# An antibody Fv against an Alteromonas YqcC family protein

Target, a YqcC family protein from Alteromonas: MVNQVYQDMASAIETLVLLMDNEGLWPSTNSTDAEPSETALRSQVPFALDTMGFESWLAYVFIPKMKHILSAQMPIPSMSITPAAEQYFTQAPPAILDQLKTIDGLSSKANLNE

Starting antibody Fv: VH: EVQLVESGGGLVQPGGSLRLSCAASGFTVSKHGMHWVRQAPGKGLEWVGWIRLSAGSIDYADSVKGRFTISADTSKNTAYLQMNSLRAEDTAVYYCARTYGGLNYWGQGTLVTVSS VL: DIQMTQSPSSLSASVGDRVTITCRASQDISSILAWYQQKPGKAPKLLIYSASSLQSGVPSRFSGSGSGTDFTLTISSLQPEDFATYYCQQNNKLPLTFGQGTKVEIK

Folding the sequences together gives this model.
């Protein structure tokens, strides 16, 4: 059944949400930062680095997109997020980087068979 | 100041339903992970589930999955635990808690007793 | 699910003693572990998060260490107000899980 890879990816995405919340990286309740504008969300630059920080890209672009892909059972894209996180994520906690490596690995697994 | 106040506990018969409320002040409920943790009399702590409303994330412990539902109402700054098909083993003090690092703020708890 | 095993389940100690409580995770949780103190009739109180970070307002006699699967809470000089039950908790993966607790009693 193909559902195991989807279940594993769904679980991995929820773990990423948990870890960002635990590490205080999810947009803070004490922040006056607005959610990204529609124009910022349509950035054509990889990881939207021209319009938002990497933490915001994870929260407002990556996570919602993956949740949509998984709920609609769309093909899981091949991805490699970890190198960008290592370069652009200010003081990225090791647990977050490890989780992004897990997500990259799951995307590779999803694209090997069928 | 950050404060969480649970309410809605009480005595209920097996198979019954009860809704707990967690009223928050000093922060916005939708911008934090909100957790429910329970403690049976004389026993340890058991995680029940969580909601991270802004992320659309909700999950439950296997022991309550399918029977309990967590929600939040941003207009009332309140999280909820809807408990259905209650069993004797659900008897516990129910805490709500907010995460930041760990579960750094807890309410006082509300007692749910499931007995005939 | 990640199982958390605390040791010992209870201990008796005197004021001034150094107390050590251990917590073992059934799989690697990095450093994403919290310690809580609970007194009778009260909600738990966060002491340590991320294995070794002291929560604001917690006395410096409390410290945490460890990573991976083995973690330790230390009270360097036990005080009368430290007689309580202590819980570890992993926040690394859902479902969140607690150790069974360690009761620290006056000798």
């Amino acid at each position: 059944m193909v559902n195991q890879v989807y279940q594993d990816m769904a679980s991995a995405i929820e773990t990423l949400v948990l870890l960002m919340d635990n590490e205080g990286l999810w947009p803070s309740t004490n922040s006056t930062d607005a959610e990204p504008s529609e124009t910022a969300l349509r950035s054509q630059v990889p990881f939207a680095l021209d319009t938002m920080g990497f933490e915001s890209w994870l929260a407002y672009v990556f996570i919602p997109k993956m949740k949509h892909i998984l709920s609609a059972q769309m093909p899981i894209p091949s991805m490699s997020i970890t190198p960008a996180a290592e370069q652009y994520f200010t003081q990225a906690p090791p647990a977050i980087l490890d989780q992004l490596k897990t997500i990259d690995g799951l995307s590779s697994k999803a694209n090997l068979n069928e | 100041e950050v404060q969480l106040v649970e309410s809605g506990g009480g005595l209920v018969q097996p198979g019954g339903s009860l809704r707990l409320s967690c009223a928050a002040s000093g922060f916005t409920v939708s911008k934090h992970g909100m957790h429910w943790v329970r403690q049976a009399p004389g026993k340890g702590l058991e995680w029940v589930g969580w909601i991270r409303l802004s992320a659309g994330s909700i999950d439950y412990a296997d022991s309550v999955k399918g029977r309990f539902t967590i929600s939040a109402d941003t207009s009332k700054n309140t999280a909820y635990l809807q408990m259905n098909s209650l069993r004797a083993e659900d008897t516990a003090v129910y805490y709500c808690a907010r995460t930041y690092g760990g579960l750094n703020y807890w309410g006082q708890g509300t007692l749910v007793t499931v007995s005939s | 699910d990640i199982q958390m095993t605390q040791s010992p389940s209870s201990l008796s100690a005197s004021v001034g003693d150094r107390v050590t409580i251990t917590c073992r995770a059934s799989q690697d949780i990095s450093s994403i572990l919290a310690w809580y103190q609970q007194k009778p009739g009260k909600a738990p109180k966060l002491l340590i998060y991320s294995a070794s970070s002291l929560q604001s307002g917690v006395p410096s006699r409390f410290s945490g260490s460890g990573s991976g699967t083995d973690f330790t809470l230390t009270i360097s000089s036990l005080q009368p107000e430290d007689f309580a039950t202590y819980y570890c908790q992993q926040n690394n993966k859902l479902p969140l899980t607690f150790g069974q607790g360690t009761k620290v009693e006056i000798k």

The site centered on a target helix carrying hydrophobic Val17 and Leu18 among polar Glu14, Asp21 and Asn22. It extended to Gly24 and Trp26 in the following loop, and to Lys67 and Ala95 on other helices. The antibody's heavy chain made most of the contacts, while its light chain met target Leu18, Asn22 and Ala95.

Residues are numbered sequentially along each chain, not by an antibody convention. All structures and binding outcomes were computed, and none was measured.

## CDR-H2 and CDR-L3 along the target helix

The first design combined heavy-chain S57T and G102R. Ser57, in CDR-H2, had hydrogen-bonded to target Glu14 and Lys67, while Gly102, in CDR-H3, had no consistent contact. The calculation strongly disfavored the pair, and the starting design was retained. No reliable binding geometry emerged, so contacts could not explain the loss or assign it to either mutation.

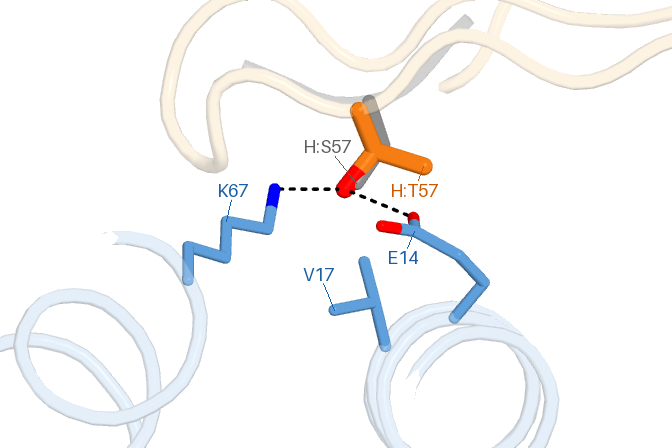
Heavy-chain S57T near target Glu14, Val17 and Lys67, with the old side chain gray, the new one orange and target residues blue. These views use one predicted model apiece and draw its polar contacts as dashes; the text follows the consensus of the predictions, so the two can differ.

The next design paired heavy-chain R52K with S57Y. Arg52 had formed a salt bridge with target Asp21 and rested against Val17 and Trp26, while Ser57 had its hydrogen bonds to target Glu14 and Lys67. The modelled interaction got stronger, and both mutations were carried forward.

Lys52 preserved the arginine's contacts. Tyr57 lay across target Ile13, Glu14, Val17 and Lys67 and hydrogen-bonded to the Glu14 backbone. That glutamate also gained a hydrogen bond from heavy-chain Trp50 and a like-charged neighbor in heavy-chain Asp59. An aromatic ring can cover more of a helix than serine can, which plausibly helped, although neither mutation was tested alone.

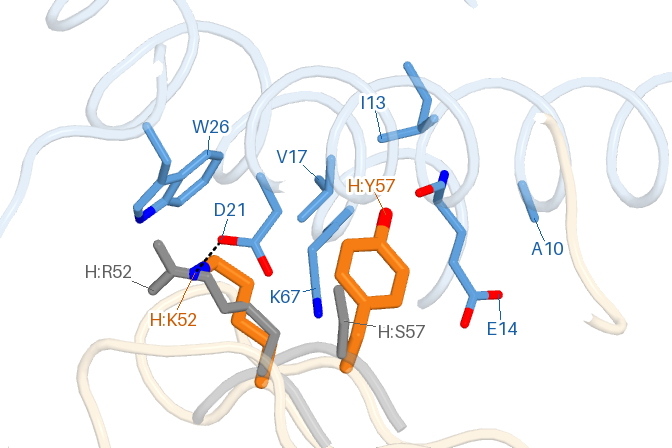
Heavy-chain R52K and S57Y with target Ile13, Glu14, Val17, Asp21, Trp26 and Lys67.

Light-chain N92V changed a CDR-L3 asparagine that had only grazed target Thr15, Leu18, Leu19 and Ala95. It was predicted to stabilize the complex and became part of the best design so far. Val92 still only brushed the threonine and leucines. Elsewhere, heavy-chain His32 reached target Thr29, and light-chain Asn91 lost its packing against target Asn22. A small nonpolar side chain may suit the neighboring leucines better than an amide, though such faint contacts left the reason uncertain.

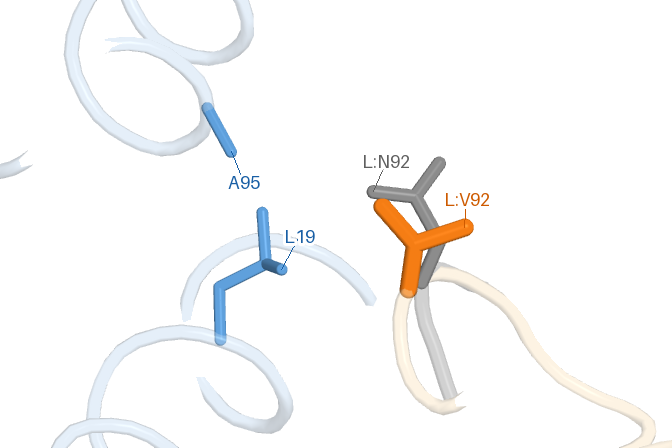
Light-chain N92V beside target Leu19 and Ala95.

Heavy-chain W50F replaced the CDR-H2 tryptophan that hydrogen-bonded to target Glu14 and covered Val17 and Leu18. The modelled interaction got weaker, so tryptophan stayed. Phe50 leaned on Glu14 but made neither the hydrogen bond nor the contacts with the hydrophobic pair. The indole probably served two purposes, offering a broad nonpolar face and an NH donor, whereas a phenyl ring is smaller and has no donor.

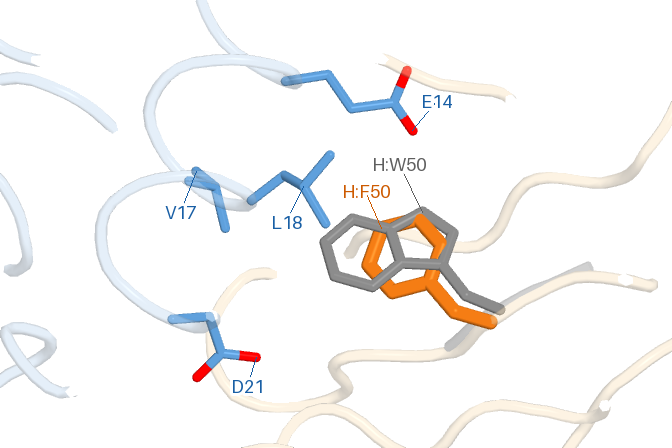
Heavy-chain W50F facing target Glu14, Val17, Leu18 and Asp21.

## The target loop and the rim of the site

Heavy-chain S54V and A55Q came together at the tip of CDR-H2. Ser54 had skimmed target Trp26, while Ala55 sat against that ring and hydrogen-bonded through its backbone to target Lys67. The pair was predicted to be harmful and was dropped. Val54 found no stable contact, and Gln55 stayed on Trp26 but lost the bond to Lys67. Larger side chains may have displaced the turn, though their separate effects were unknown.

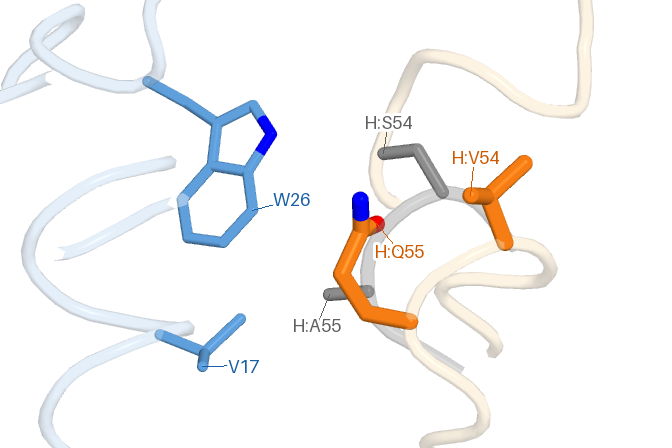
Heavy-chain S54V and A55Q near target Val17 and Trp26.

Another design combined heavy-chain D59E and Y100R. Asp59 had touched target Glu14 despite their shared negative charge, and Tyr100, in CDR-H3, had lain against target Gly24. This combination was predicted to destabilize the complex and was not kept. Both new residues retained the old contacts, but heavy-chain Trp50 lost touch with target Val17. That loss may have contributed, but this design alone could not show which mutation was responsible.

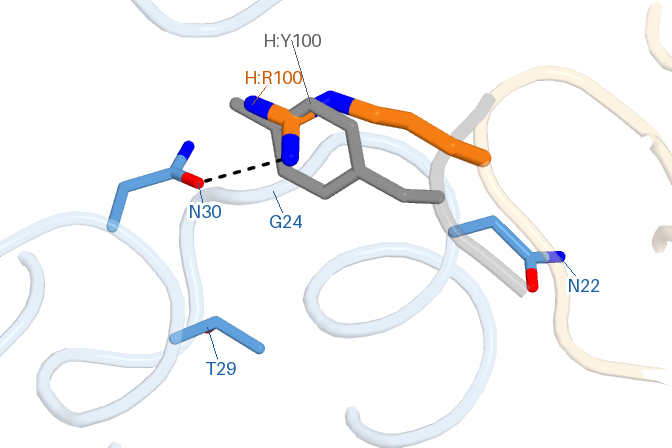
Heavy-chain Y100R with target Asn22, Gly24, Thr29 and Asn30.

Light-chain S30E altered a CDR-L1 serine in marginal contact with target Ala95. The modelled interaction was essentially unchanged, and serine was retained. Glu30 hydrogen-bonded to the Ala95 backbone and pressed against both Ala95 and target Asp98. Repulsion from the aspartate may have cancelled the value of the added contacts.

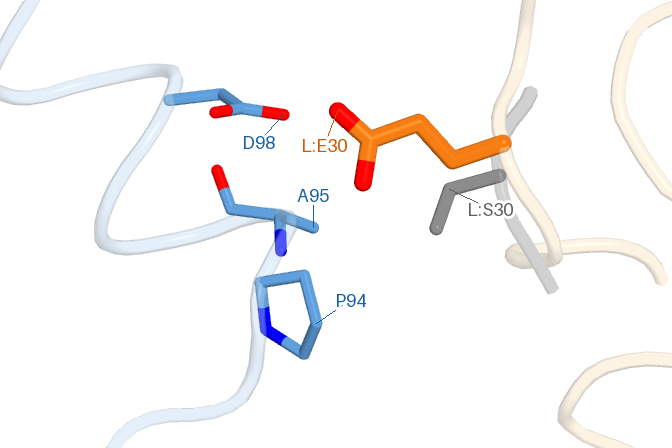
Light-chain S30E beside target Pro94, Ala95 and Asp98.

## Around target Asn22 and Glu14

Heavy-chain G101R placed a side chain on a CDR-H3 glycine whose backbone hydrogen-bonded to the backbone of target Asn22. The calculation favored it, and it joined the best design so far.

Arg101 kept that bond, and the surrounding contacts rearranged. Target Asn22 gained a hydrogen bond from the heavy-chain Gly102 backbone and packing from light-chain Asn91, while losing its hydrogen bonds to Asn91 and heavy-chain Thr99. Heavy-chain His32 also left target Thr29. Arginine may have restricted the loop to a useful shape or complemented the negative charge around target Glu23, but no salt bridge appeared.

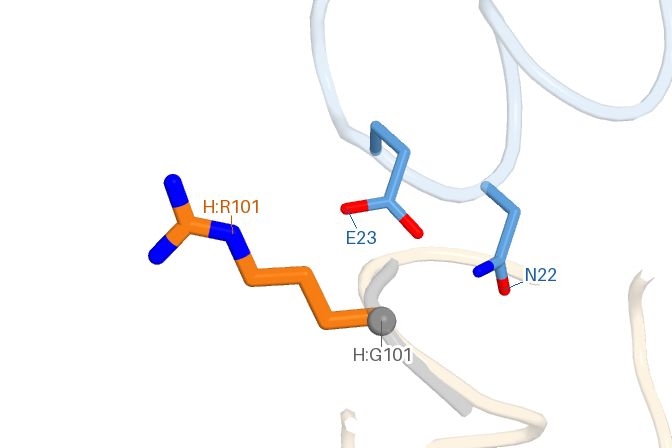
Heavy-chain G101R near target Asn22 and Glu23.

Heavy-chain D59E was then made alone, lengthening the acidic side chain that touched target Glu14. The modelled interaction weakened, and Asp59 remained. Glu59 still lay against the like charge, and heavy-chain Trp50 now touched Glu14 without hydrogen-bonding to it. Gains elsewhere, including a hydrogen bond from light-chain Ser50 to target Glu23, did not compensate. The longer acid probably disturbed the surroundings of Glu14, so the earlier paired result could not be blamed on Y100R.

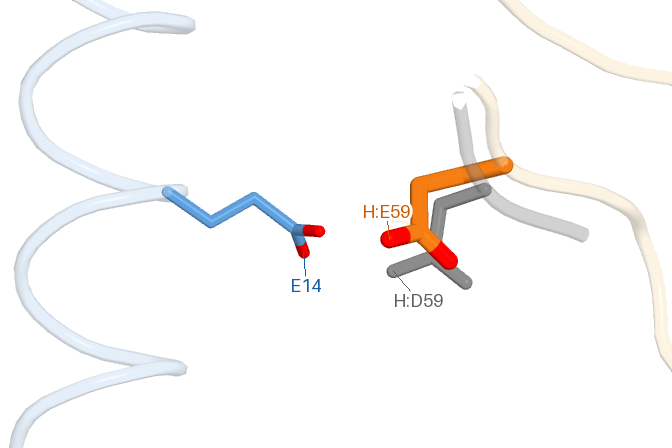
Heavy-chain D59E beside target Glu14.

## The CDR-H2 tip and CDR-H1

Heavy-chain S54M was combined with light-chain V92D. Ser54 had lightly touched target Trp26 and Ser28, and Val92 by now rested on target Leu19. The design was disfavored by the calculation and set aside. Met54 spread over target Trp26, Ser28 and Tyr60, but Asp92 made only glancing contacts, and heavy-chain Arg101 and Gly102 lost their backbone hydrogen bonds to target Asn22. Losing these bonds and placing a charge beside leucines could have outweighed the methionine's extra contact.

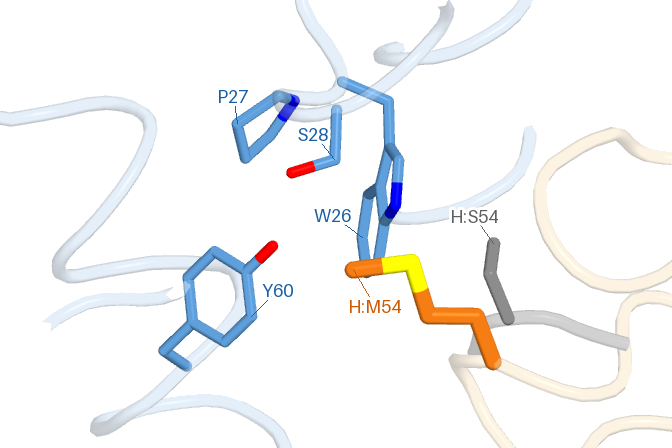
Heavy-chain S54M with target Trp26, Pro27, Ser28 and Tyr60.

Heavy-chain G56A added a methyl group to a CDR-H2 residue whose backbone hydrogen-bonded to target Lys67. It was predicted to be harmless but offered no clear gain, so glycine stayed. Ala56 made the same bond, suggesting that the backbone did the work here and the methyl was simply accommodated.

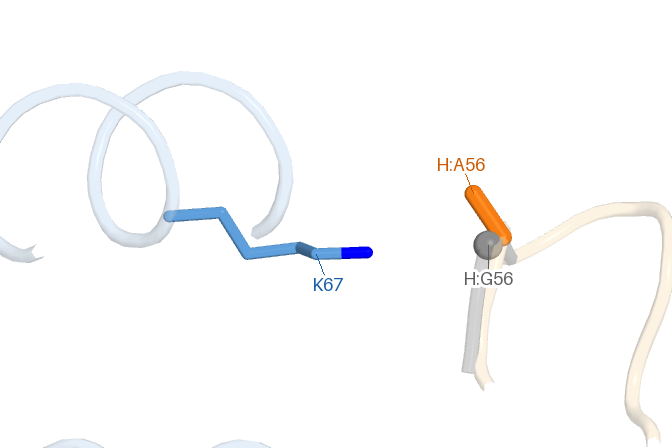
Heavy-chain G56A near target Lys67.

Heavy-chain G33E changed a CDR-H1 glycine whose backbone hydrogen-bonded to target Asp21. It was predicted to destabilize the complex severely and was discarded. The antibody could not be placed on the target with confidence, leaving no new contacts to interpret. Glycine probably allowed a close approach to the helix, where glutamate would have added bulk and a negative charge next to Asp21.

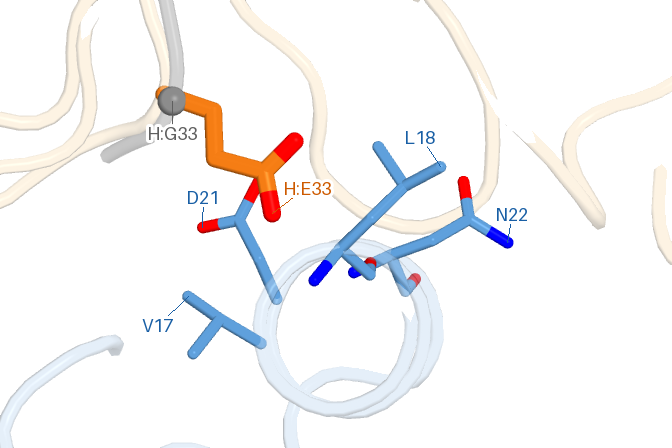
Heavy-chain G33E, laid onto the earlier design's pose, with target Val17, Leu18, Asp21 and Asn22.

Heavy-chain A55I and Y100S were introduced together. Ala55 had contacted target Trp26 and, through its backbone, Lys67, while Tyr100 had covered target Gly24. The modelled interaction got weaker, and neither mutation was kept. Ile55 preserved the alanine's contacts and reached target Ile63 and Pro64, whereas Ser100 only skimmed target Gly24 and its surroundings. Removing a flat ring from the target's glycine may have been costly, but a penalty from the bulkier isoleucine could not be excluded.

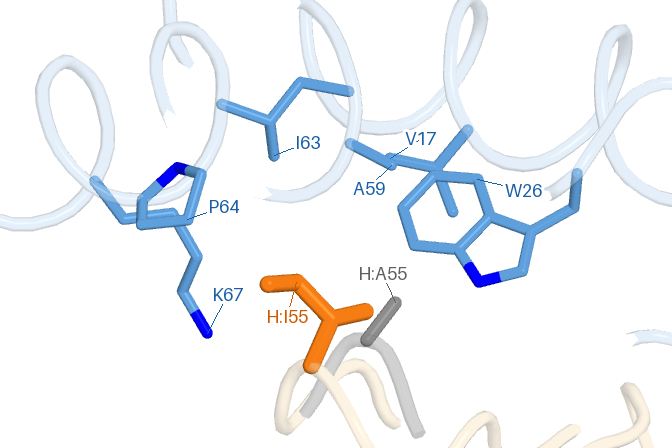
Heavy-chain A55I among target Val17, Trp26, Ala59, Ile63, Pro64 and Lys67.

## The end and flank of the target helix

Heavy-chain R101Y replaced the arginine whose main chain was hydrogen-bonded to that of target Asn22. The mutation was predicted to be harmful, and arginine was retained. Tyr101 lay against target Glu23 and Gly24 and hydrogen-bonded to the Glu23 backbone, but the bond to Asn22 was gone, as was the contact between heavy-chain Thr99 and Asn22. The ring may have drawn the loop out of position, and removing the positive charge may also have mattered.

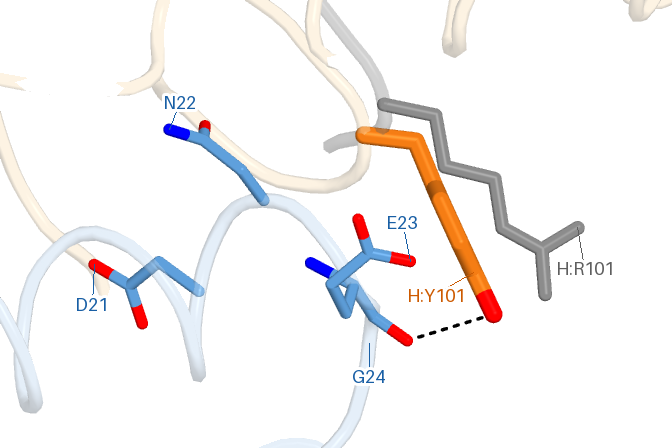
Heavy-chain R101Y with target Asp21, Asn22, Glu23 and Gly24.

Heavy-chain Y57F removed the hydroxyl from the ring lying on target Glu14, Val17 and Lys67. The calculation showed no real preference, so tyrosine stayed. Phe57 held the same contacts and also touched target Ile13, implying that the hydroxyl contributed little and that either aromatic ring could fill this position.

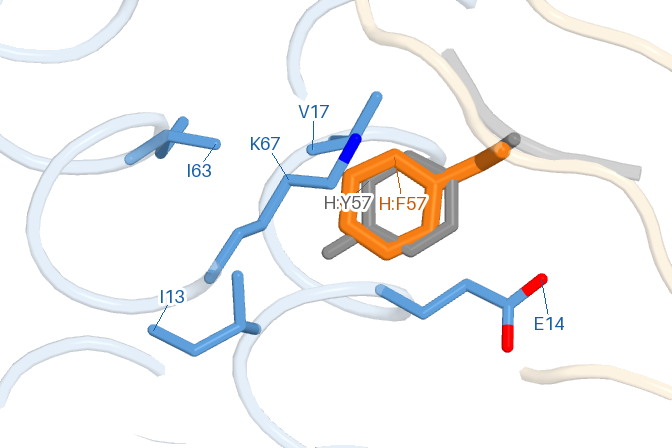
Heavy-chain Y57F with target Ile13, Glu14, Val17, Ile63 and Lys67.

Heavy-chain R101Y was also paired with light-chain V92I. Arg101 had its backbone bond to target Asn22, and Val92 sat against target Leu19. The calculation disfavored the pair, leaving the best design so far unchanged. Ile92 maintained the Leu19 contact. Tyr101 again traded Asn22 for target Glu23 and Gly24, and heavy-chain Gly102 lost its hydrogen bond to Asn22, although heavy-chain Thr99 regained one. Since R101Y had been disfavored alone, it was the likelier cause, and the effect of V92I remained unresolved.

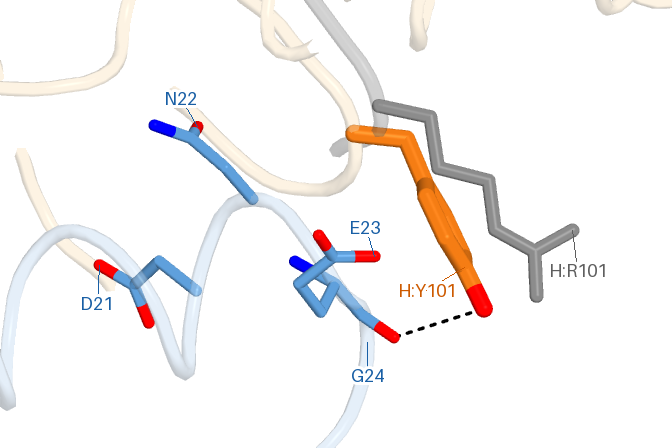
Heavy-chain R101Y in the paired design, near target Asp21, Asn22, Glu23 and Gly24.

## The interface as a whole

The best design overall carried heavy-chain R52K, S57Y and G101R with light-chain N92V, and its modelled interaction was far stronger than that of the starting design.

Its sequence: VH: EVQLVESGGGLVQPGGSLRLSCAASGFTVSKHGMHWVRQAPGKGLEWVGWIKLSAGYIDYADSVKGRFTISADTSKNTAYLQMNSLRAEDTAVYYCARTYRGLNYWGQGTLVTVSS VL: DIQMTQSPSSLSASVGDRVTITCRASQDISSILAWYQQKPGKAPKLLIYSASSLQSGVPSRFSGSGSGTDFTLTISSLQPEDFATYYCQQNVKLPLTFGQGTKVEIK

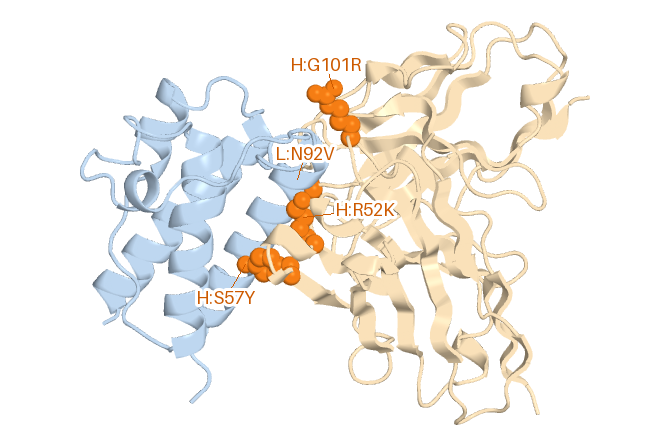
The final complex, with the target pale blue, the antibody pale orange and side chains that differ from the start as orange spheres.

Against this target, the predictions favored covering the helix's hydrophobic residues while satisfying the polar ones around them. On the heavy chain, that meant tryptophan at position 50 for target Glu14, Val17 and Leu18, an aromatic ring at 57, and a positive side chain at 52 for target Asp21. On the light chain, it meant valine at 92 near target Leu19, while the unvaried Leu94 and Leu96 covered target Leu18. In heavy-chain CDR-H3, the favored arrangement kept Tyr100 on target Gly24 and the backbones of Arg101 and Gly102 hydrogen-bonded to target Asn22.

The predictions argued against glutamate at heavy-chain 33 or 59, both close to target acids, and against phenylalanine at 50 or tyrosine at 101. With less certainty, because the mutations came in pairs, they favored keeping heavy-chain 54 and 55 small and light-chain 92 uncharged. Extra contacts at the rim brought no predicted gain when they came with a like charge or at the expense of the backbone hydrogen bonds to target Asn22.